The surface that this binder covered on the transcription factor Pcc1, from Candidatus Bathyarchaeota, was largely helical. One stretch offered charged and polar side chains, and another a hydrophobic patch of tryptophan, methionine, valine and leucines. The binder was a 122-residue nanobody, numbered here sequentially rather than by an antibody scheme.

Target sequence: MRKKFLVDAKVSMDIGSKIKAEKIVEALRLEAKSMSTLRFKVLLRRKGRKILIIFKSSDLSALRSSINSFCRWVNMLRNVLDTLG

Starting nanobody: QVQLQESGGGLVQAGGSLRLSCAASGTVFSIIYGGWYRQAPGKERELVAGILSTGSTGYADSVKGRFTISRDNAKNTVYLQMNSLKPEDTAVYYCAVLARLRGVPIGLYEYWGQGTQVTVSS

Backbone model:
């Protein structure tokens, strides 16, 4: 069979606001779509006041890099939205 | 490579208006977030207004109702319309963007302008 290891990583980030979480997900939707390839997928969803990011990868270096990038972008946008009320 | 060109600052009497522009040039494909910040002497830089690619905007309480942030996607430009200016608005105003670029690895990149002085006299 051709099942290799498939790494799934899930990141849940509490934004504290459904509206702010929606704005962040919408702003980053294209990045999640654009980063997906045959060997790497990113799914970005809002669940309540949280953002859920699901990574599927057979490339651990790309996985680590992508997790770091998305977490940084979400935190940046959250800080802006929190500052602006 | 990306360059931010800020313009529109200057000296204005209290009650007056100014419009700041921040044009992003070079390899910018799109701006995901654009913001205006200001720093008065002896104070920390503060976020004044922000706009997301979705059209959502936000403002600091001290400027709400007087300032309006907007963007022109075709020109990759972010604007700050400042009305009813007060001496307390005197500061160096900085533009910052989070942008998607052409011809580079997929990702978002942060850029800052050099700042433009706004001085509001009594």
């Amino acid at each position: 069979m051709r099942k290799k290891f498939l790494v799934d990583a899930k990141v849940s980030m509490d934004i504290g606001s459904k509206i702010k979480a929606e704005k962040i997900v919408e702003a980053l939707r294209l990045e999640a779509k654009s980063m997906s390839t045959l060997r790497f997928k990113v799914l970005l969803r809002r669940k309540g006041r949280k953002i859920l990011i699901i990574f599927k990868s057979s490339d651990l270096s790309a996985l680590r890099s992508s997790i770091n990038s998305f977490c940084r972008w979400v935190n940046m946008l959250r800080n802006v939205l929190d500052t602006l009320g | 490579q990306v360059q931010l060109q800020e313009s529109g600052g200057g000296l204005v009497q209290a009650g007056g208006s100014l419009r700041l522009s921040c044009a992003a040039s070079g390899t910018v494909f799109s701006i995901i977030y654009g913001g205006w910040y200001r720093q008065a002497p002896g104070k920390e830089r503060e976020l004044v207004a922000g706009i997301l690619s979705t059209g959502s905007t936000g403002y600091a309480d001290s400027v709400k109702g007087r300032f309006t942030i907007s963007r022109d996607n075709a020109k990759n430009t972010v604007y700050l319309q400042m009305n009813s200016l007060k001496p307390e608005d005197t500061a160096v105003y900085y533009c910052a963007v989070l942008a998607r670029l052409r011809g580079v690895p997929i990702g978002l990149y942060e850029y800052w302008g050099q700042g433009t002085q706004v001085t509001v006299s009594s």

All structures and binding effects here were computed, and would need experiments to confirm them. Each candidate was made from, and compared with, the working design, meaning the best one so far.

We began with L108K in CDR3, where the leucine rested against target E31 and W73. This replacement strengthened predicted binding and was carried forward. The lysine only grazed target R72, but CDR1 settled differently: binder S30 gained a hydrogen bond to target E31, and binder I32 moved from target A27 to L28 and E31. Binder S56 left target K23. The benefit may have come from this rearrangement more than from the lysine's own contact.

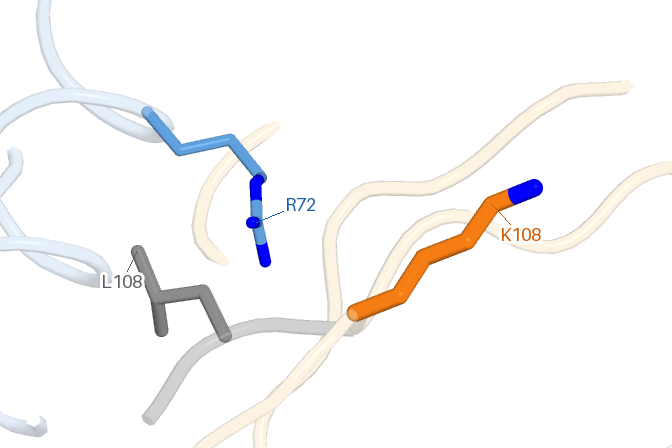
L108K near target R72, with the old binder laid onto the new pose, the old side chain gray, the new one orange and target residues blue. These views use one predicted model apiece and draw its polar contacts as dashes; the text follows the consensus of the predictions, so the two can differ.

Next came G50D in CDR2, where the glycine just brushed target L84. The prediction was strongly unfavorable. No reliable pose emerged, but a carboxylate would plausibly have been costly to bury beside the hydrophobic patch.

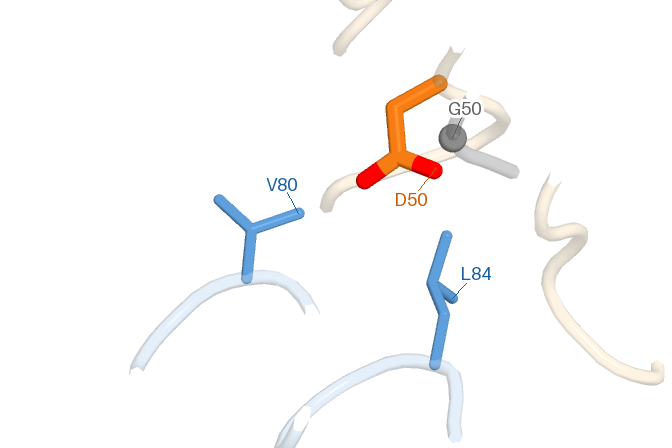
G50D beside target V80 and L84.

Another candidate paired I32L in CDR1 with Y109W in CDR3. The isoleucine lay against target L28 and E31, and the tyrosine against W73. Introducing the pair decreased predicted affinity. The leucine traded target E31 for A27, the tryptophan added target M35, and binder T54 reached target A27. These added contacts did not explain the loss.

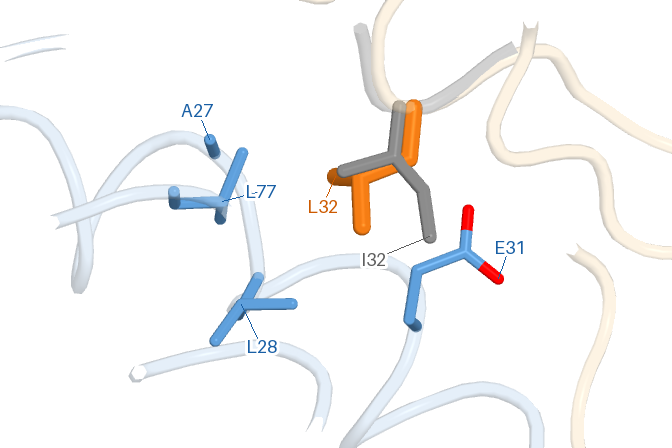
I32L among target A27, L28, E31 and L77.

S30D and I106R replaced the CDR1 serine bonded to target E31 and a CDR3 isoleucine touching target M35, S65 and S66. The modelled outcome was a large loss, with no dependable pose. Repulsion between the aspartate and target E31 was a possible cause, though the arginine could also have contributed.

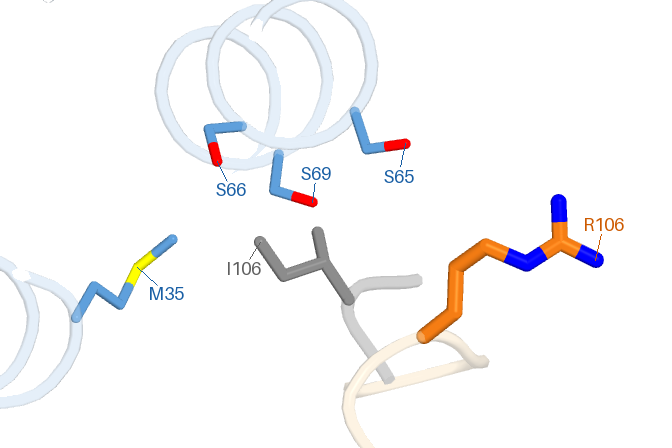
I106R, laid onto the earlier design's pose, with target M35, S65, S66 and S69.

R100K and I106T both fell in CDR3. The arginine formed a salt bridge with target E31 and a hydrogen bond to S34, while the isoleucine met target M35, S65 and S66. Together these replacements weakened predicted binding. The lysine still touched both partners but lacked the salt bridge, and the threonine retained only target S65. Either loss might have mattered.

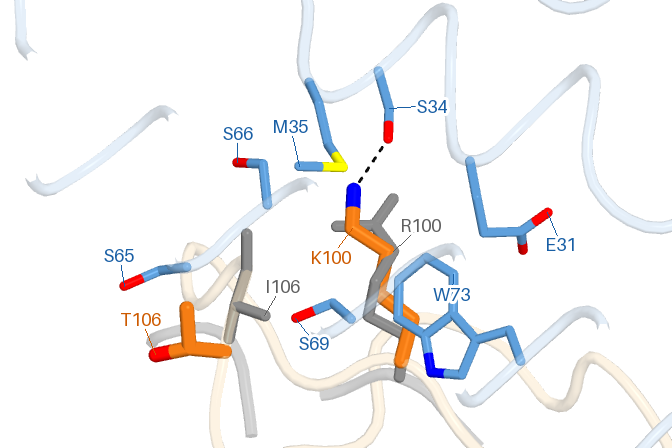
I106T and R100K with target E31, S34, M35, S65 and S66.

S53T added a methyl group to a CDR2 serine that hydrogen-bonded to the backbone of target A27. Its computed effect was unfavorable. The threonine leaned on that alanine without making the bond, suggesting that branching kept the hydroxyl from lining up.

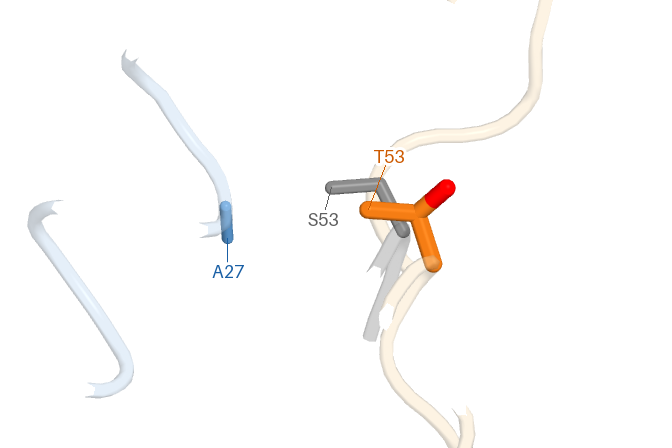
S53T beside target A27.

Next door, L52I altered a leucine lying against target K23 and A27. Introducing this isomer lowered predicted affinity. The isoleucine turned toward target L77 and L81. Binder T54 and S56 gained contacts, but binder S53 lost its backbone hydrogen bond, and binder L47 and I106 left target T83 and S65, respectively. Reaching the hydrophobic patch apparently did not repay that disturbance.

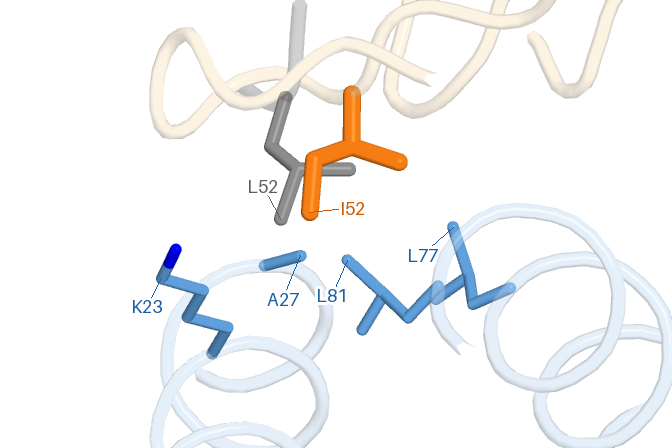
L52I with target K23, A27, L77 and L81.

Y33F and G50L came together. The CDR1 tyrosine covered target M76, L77 and V80, while the glycine hardly reached L84. The result for predicted binding was a large loss. The phenylalanine kept the tyrosine's partners and the leucine met target V80 and L84, although binder R100 lost its packing against target E31. Little in these contacts accounted for so steep a drop.

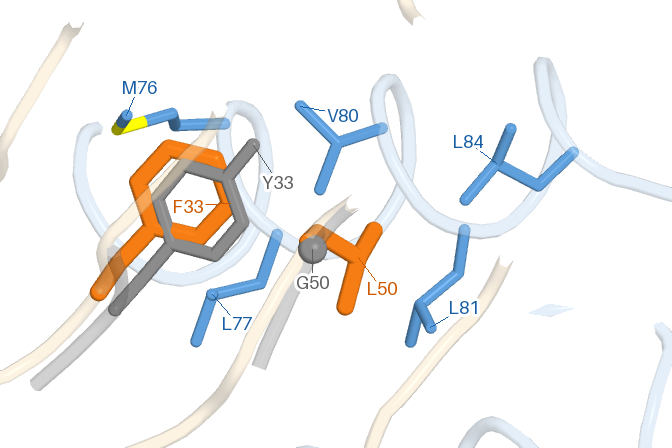
Y33F and G50L with target M76, L77, V80, L81 and L84.

Y33F was then paired with G50Y, starting from those same contacts. These aromatic replacements strengthened predicted binding, and both entered the working design. The phenylalanine kept target L77 and V80, while the new tyrosine spread across target V80, L81 and L84 and hydrogen-bonded to the backbone of G85. Only position 50 differed from the preceding candidate, so tyrosine was clearly preferred to leucine there, perhaps because its flat ring fitted the patch and its hydroxyl found a partner. The effect of Y33F alone remained unknown.

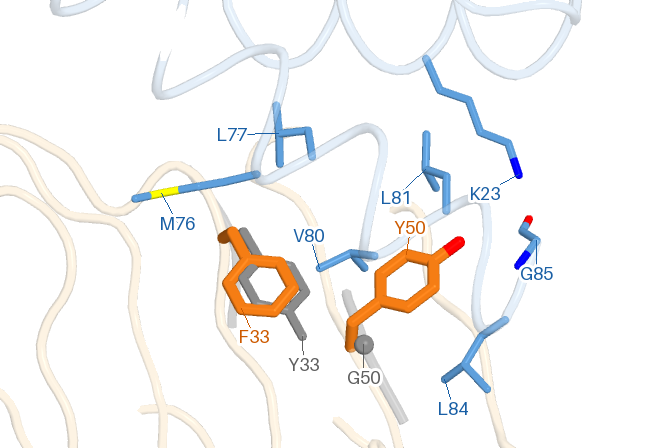
Y33F and G50Y with target L77, V80, L81, L84 and G85.

Y50E and L52F changed that tyrosine and the nearby leucine, which now touched target A27. The computed verdict was strongly unfavorable, and the binder could not be placed with confidence. An acid again faced hydrophobic surface, a likely penalty, though the phenylalanine may also have crowded the helix.

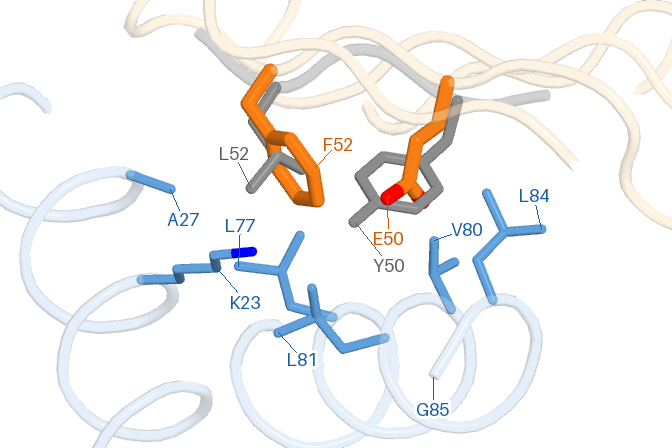
Y50E and L52F with target A27, V80, L81, L84 and G85.

Y109R replaced the CDR3 ring resting on target W73. Introducing arginine left predicted affinity about unchanged, and the tyrosine stayed. The arginine kept that contact and added a salt bridge to target E31, whose benefit may have been offset by the cost of stripping water from the charges.

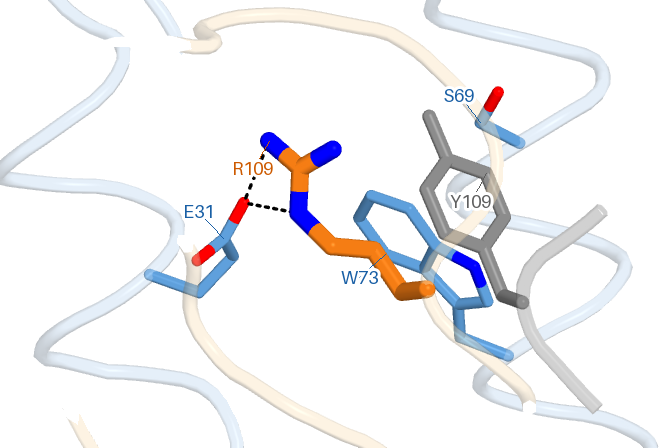
Y109R with target E31, S69 and W73.

In CDR1, I32T and F33P replaced an isoleucine nestled among target L28, E31, W73 and L77, and a phenylalanine on target L77 and V80. The expected outcome for binding was a large loss. The pose shifted, with the threonine only skimming target E31 and the proline meeting W73. CDR3 picked up contacts, but binder Y50 lost target L81 and its bond to G85. Reduced hydrophobic bulk and proline's constraint on the loop were both plausible causes.

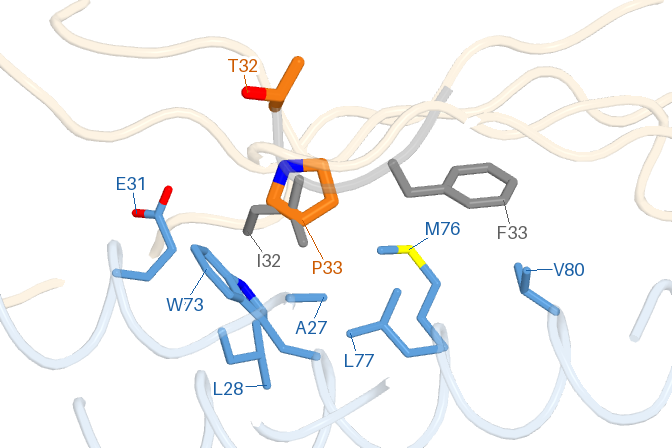
F33P and I32T with target L28, E31, W73, L77 and V80.

F29L and Y50I exchanged rings for aliphatic side chains, one in CDR1 against target S34 and the other over target V80, L81 and L84. This pair greatly weakened predicted binding. Without a trustworthy pose the cause was uncertain, but the result echoed the poor showing of leucine at binder position 50.

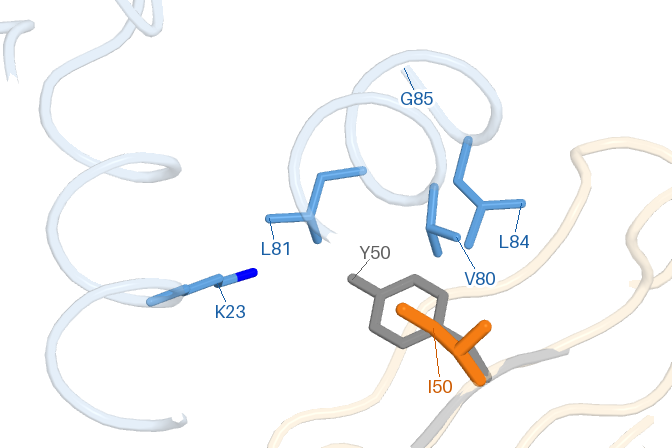
Y50I with target K23, V80, L81, L84 and G85.

R100H came with P105G in CDR3. The arginine now lay against target W73 as well as bonding to E31 and S34, and the proline scarcely touched target S69. The prediction was essentially neutral, and neither replacement was kept. The histidine contacted target W73 and hydrogen-bonded to E31, while the glycine grazed target S65. A hydrogen bond could apparently stand in for the salt bridge, unless the glycine was compensating.

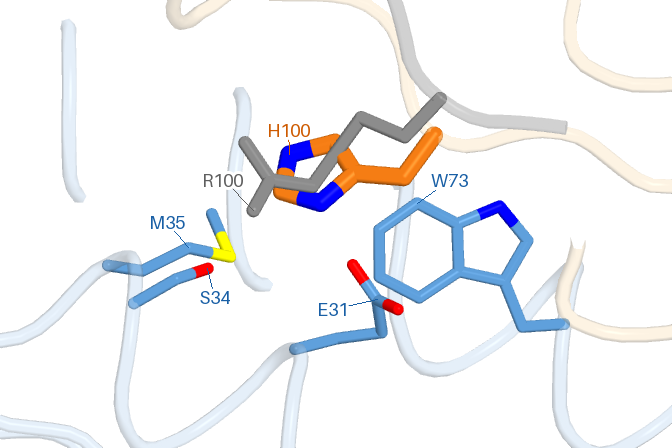
R100H with target E31, S34, M35 and W73.

I32M and I106Y replaced the isoleucine among target L28, E31, W73 and L77, and another that now touched only target S65. Introducing them increased predicted affinity, and both were carried forward. The methionine kept target L28, E31 and W73, the tyrosine lay along target S65 and S66 with a hydrogen bond to S66, and binder F29 gained target L30. Methionine's flexibility, tyrosine's polar reach, or both may have helped.

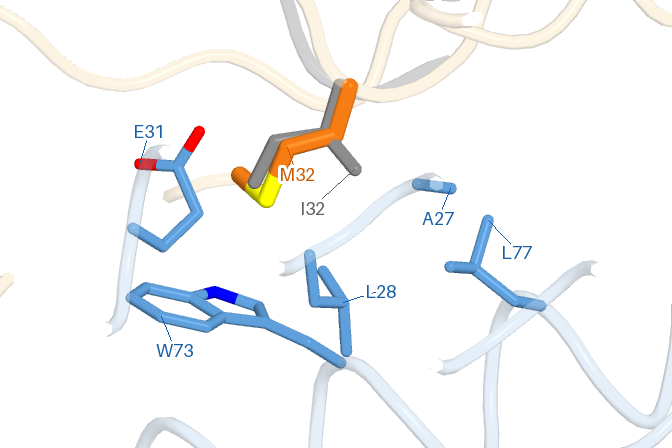
I32M among target A27, L28, E31, W73 and L77.

M32Y and R100L changed that methionine and the arginine engaging target E31, S34 and W73. The computed outcome was a large loss. The tyrosine kept the methionine's partners and hydrogen-bonded to target W73, but the leucine merely rested against target E31. Binder F29, L47 and E110 also lost contacts. Removing a polar partner from the glutamate probably hurt, though the bulkier ring may have shared the blame.

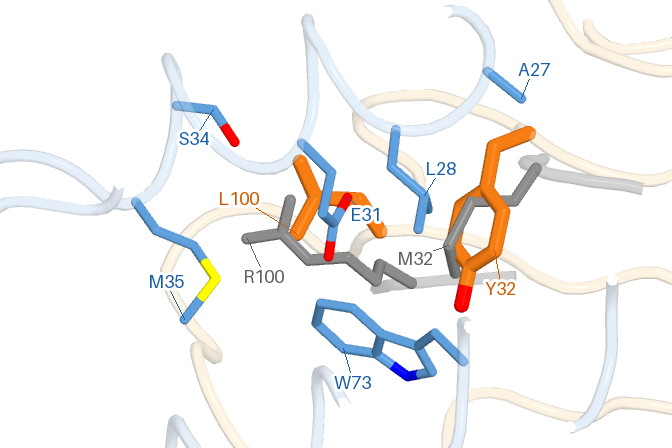
M32Y and R100L with target L28, E31, S34 and W73.

The best design overall therefore carried I32M, Y33F, G50Y, I106Y and L108K. It was predicted to bind far better than the starting nanobody, with a confidently modelled interface.

Final nanobody: QVQLQESGGGLVQAGGSLRLSCAASGTVFSIMFGGWYRQAPGKERELVAYILSTGSTGYADSVKGRFTISRDNAKNTVYLQMNSLKPEDTAVYYCAVLARLRGVPYGKYEYWGQGTQVTVSS

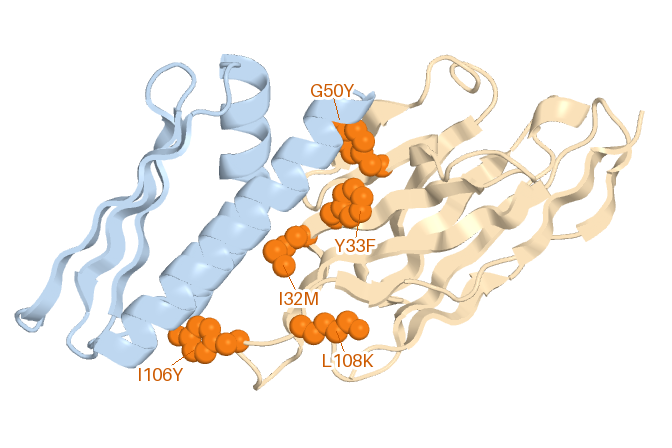
The whole final complex, with the target pale blue, the binder pale orange and side chains that differ from the start as orange spheres.

So what did this target want? On its hydrophobic patch, from W73 to L84, the predictions favored cover from binder F33, L47, Y50 and L98. Tyrosine fared best at position 50, and its packing persisted in the final model even though the bond to target G85 did not. Around target E31, they favored a neutral hydrogen-bonding serine at binder position 30, a sizeable hydrophobic side chain such as methionine at 32, and a polar partner at 100, either arginine or possibly histidine. Toward the edges, they favored binder L52 and S53 against target A27, and a design with binder Y106 against the target's serines. Lysine outperformed leucine at binder position 108, while 109 accepted tyrosine or arginine.

The predictions argued against acidic or branched aliphatic residues at binder position 50 and beta-branching at 52 or 53. They also disfavored an acid at 30, threonine at 32, proline at 33 and leucine at 100, although these four were seen only in paired replacements, so their individual costs remained uncertain.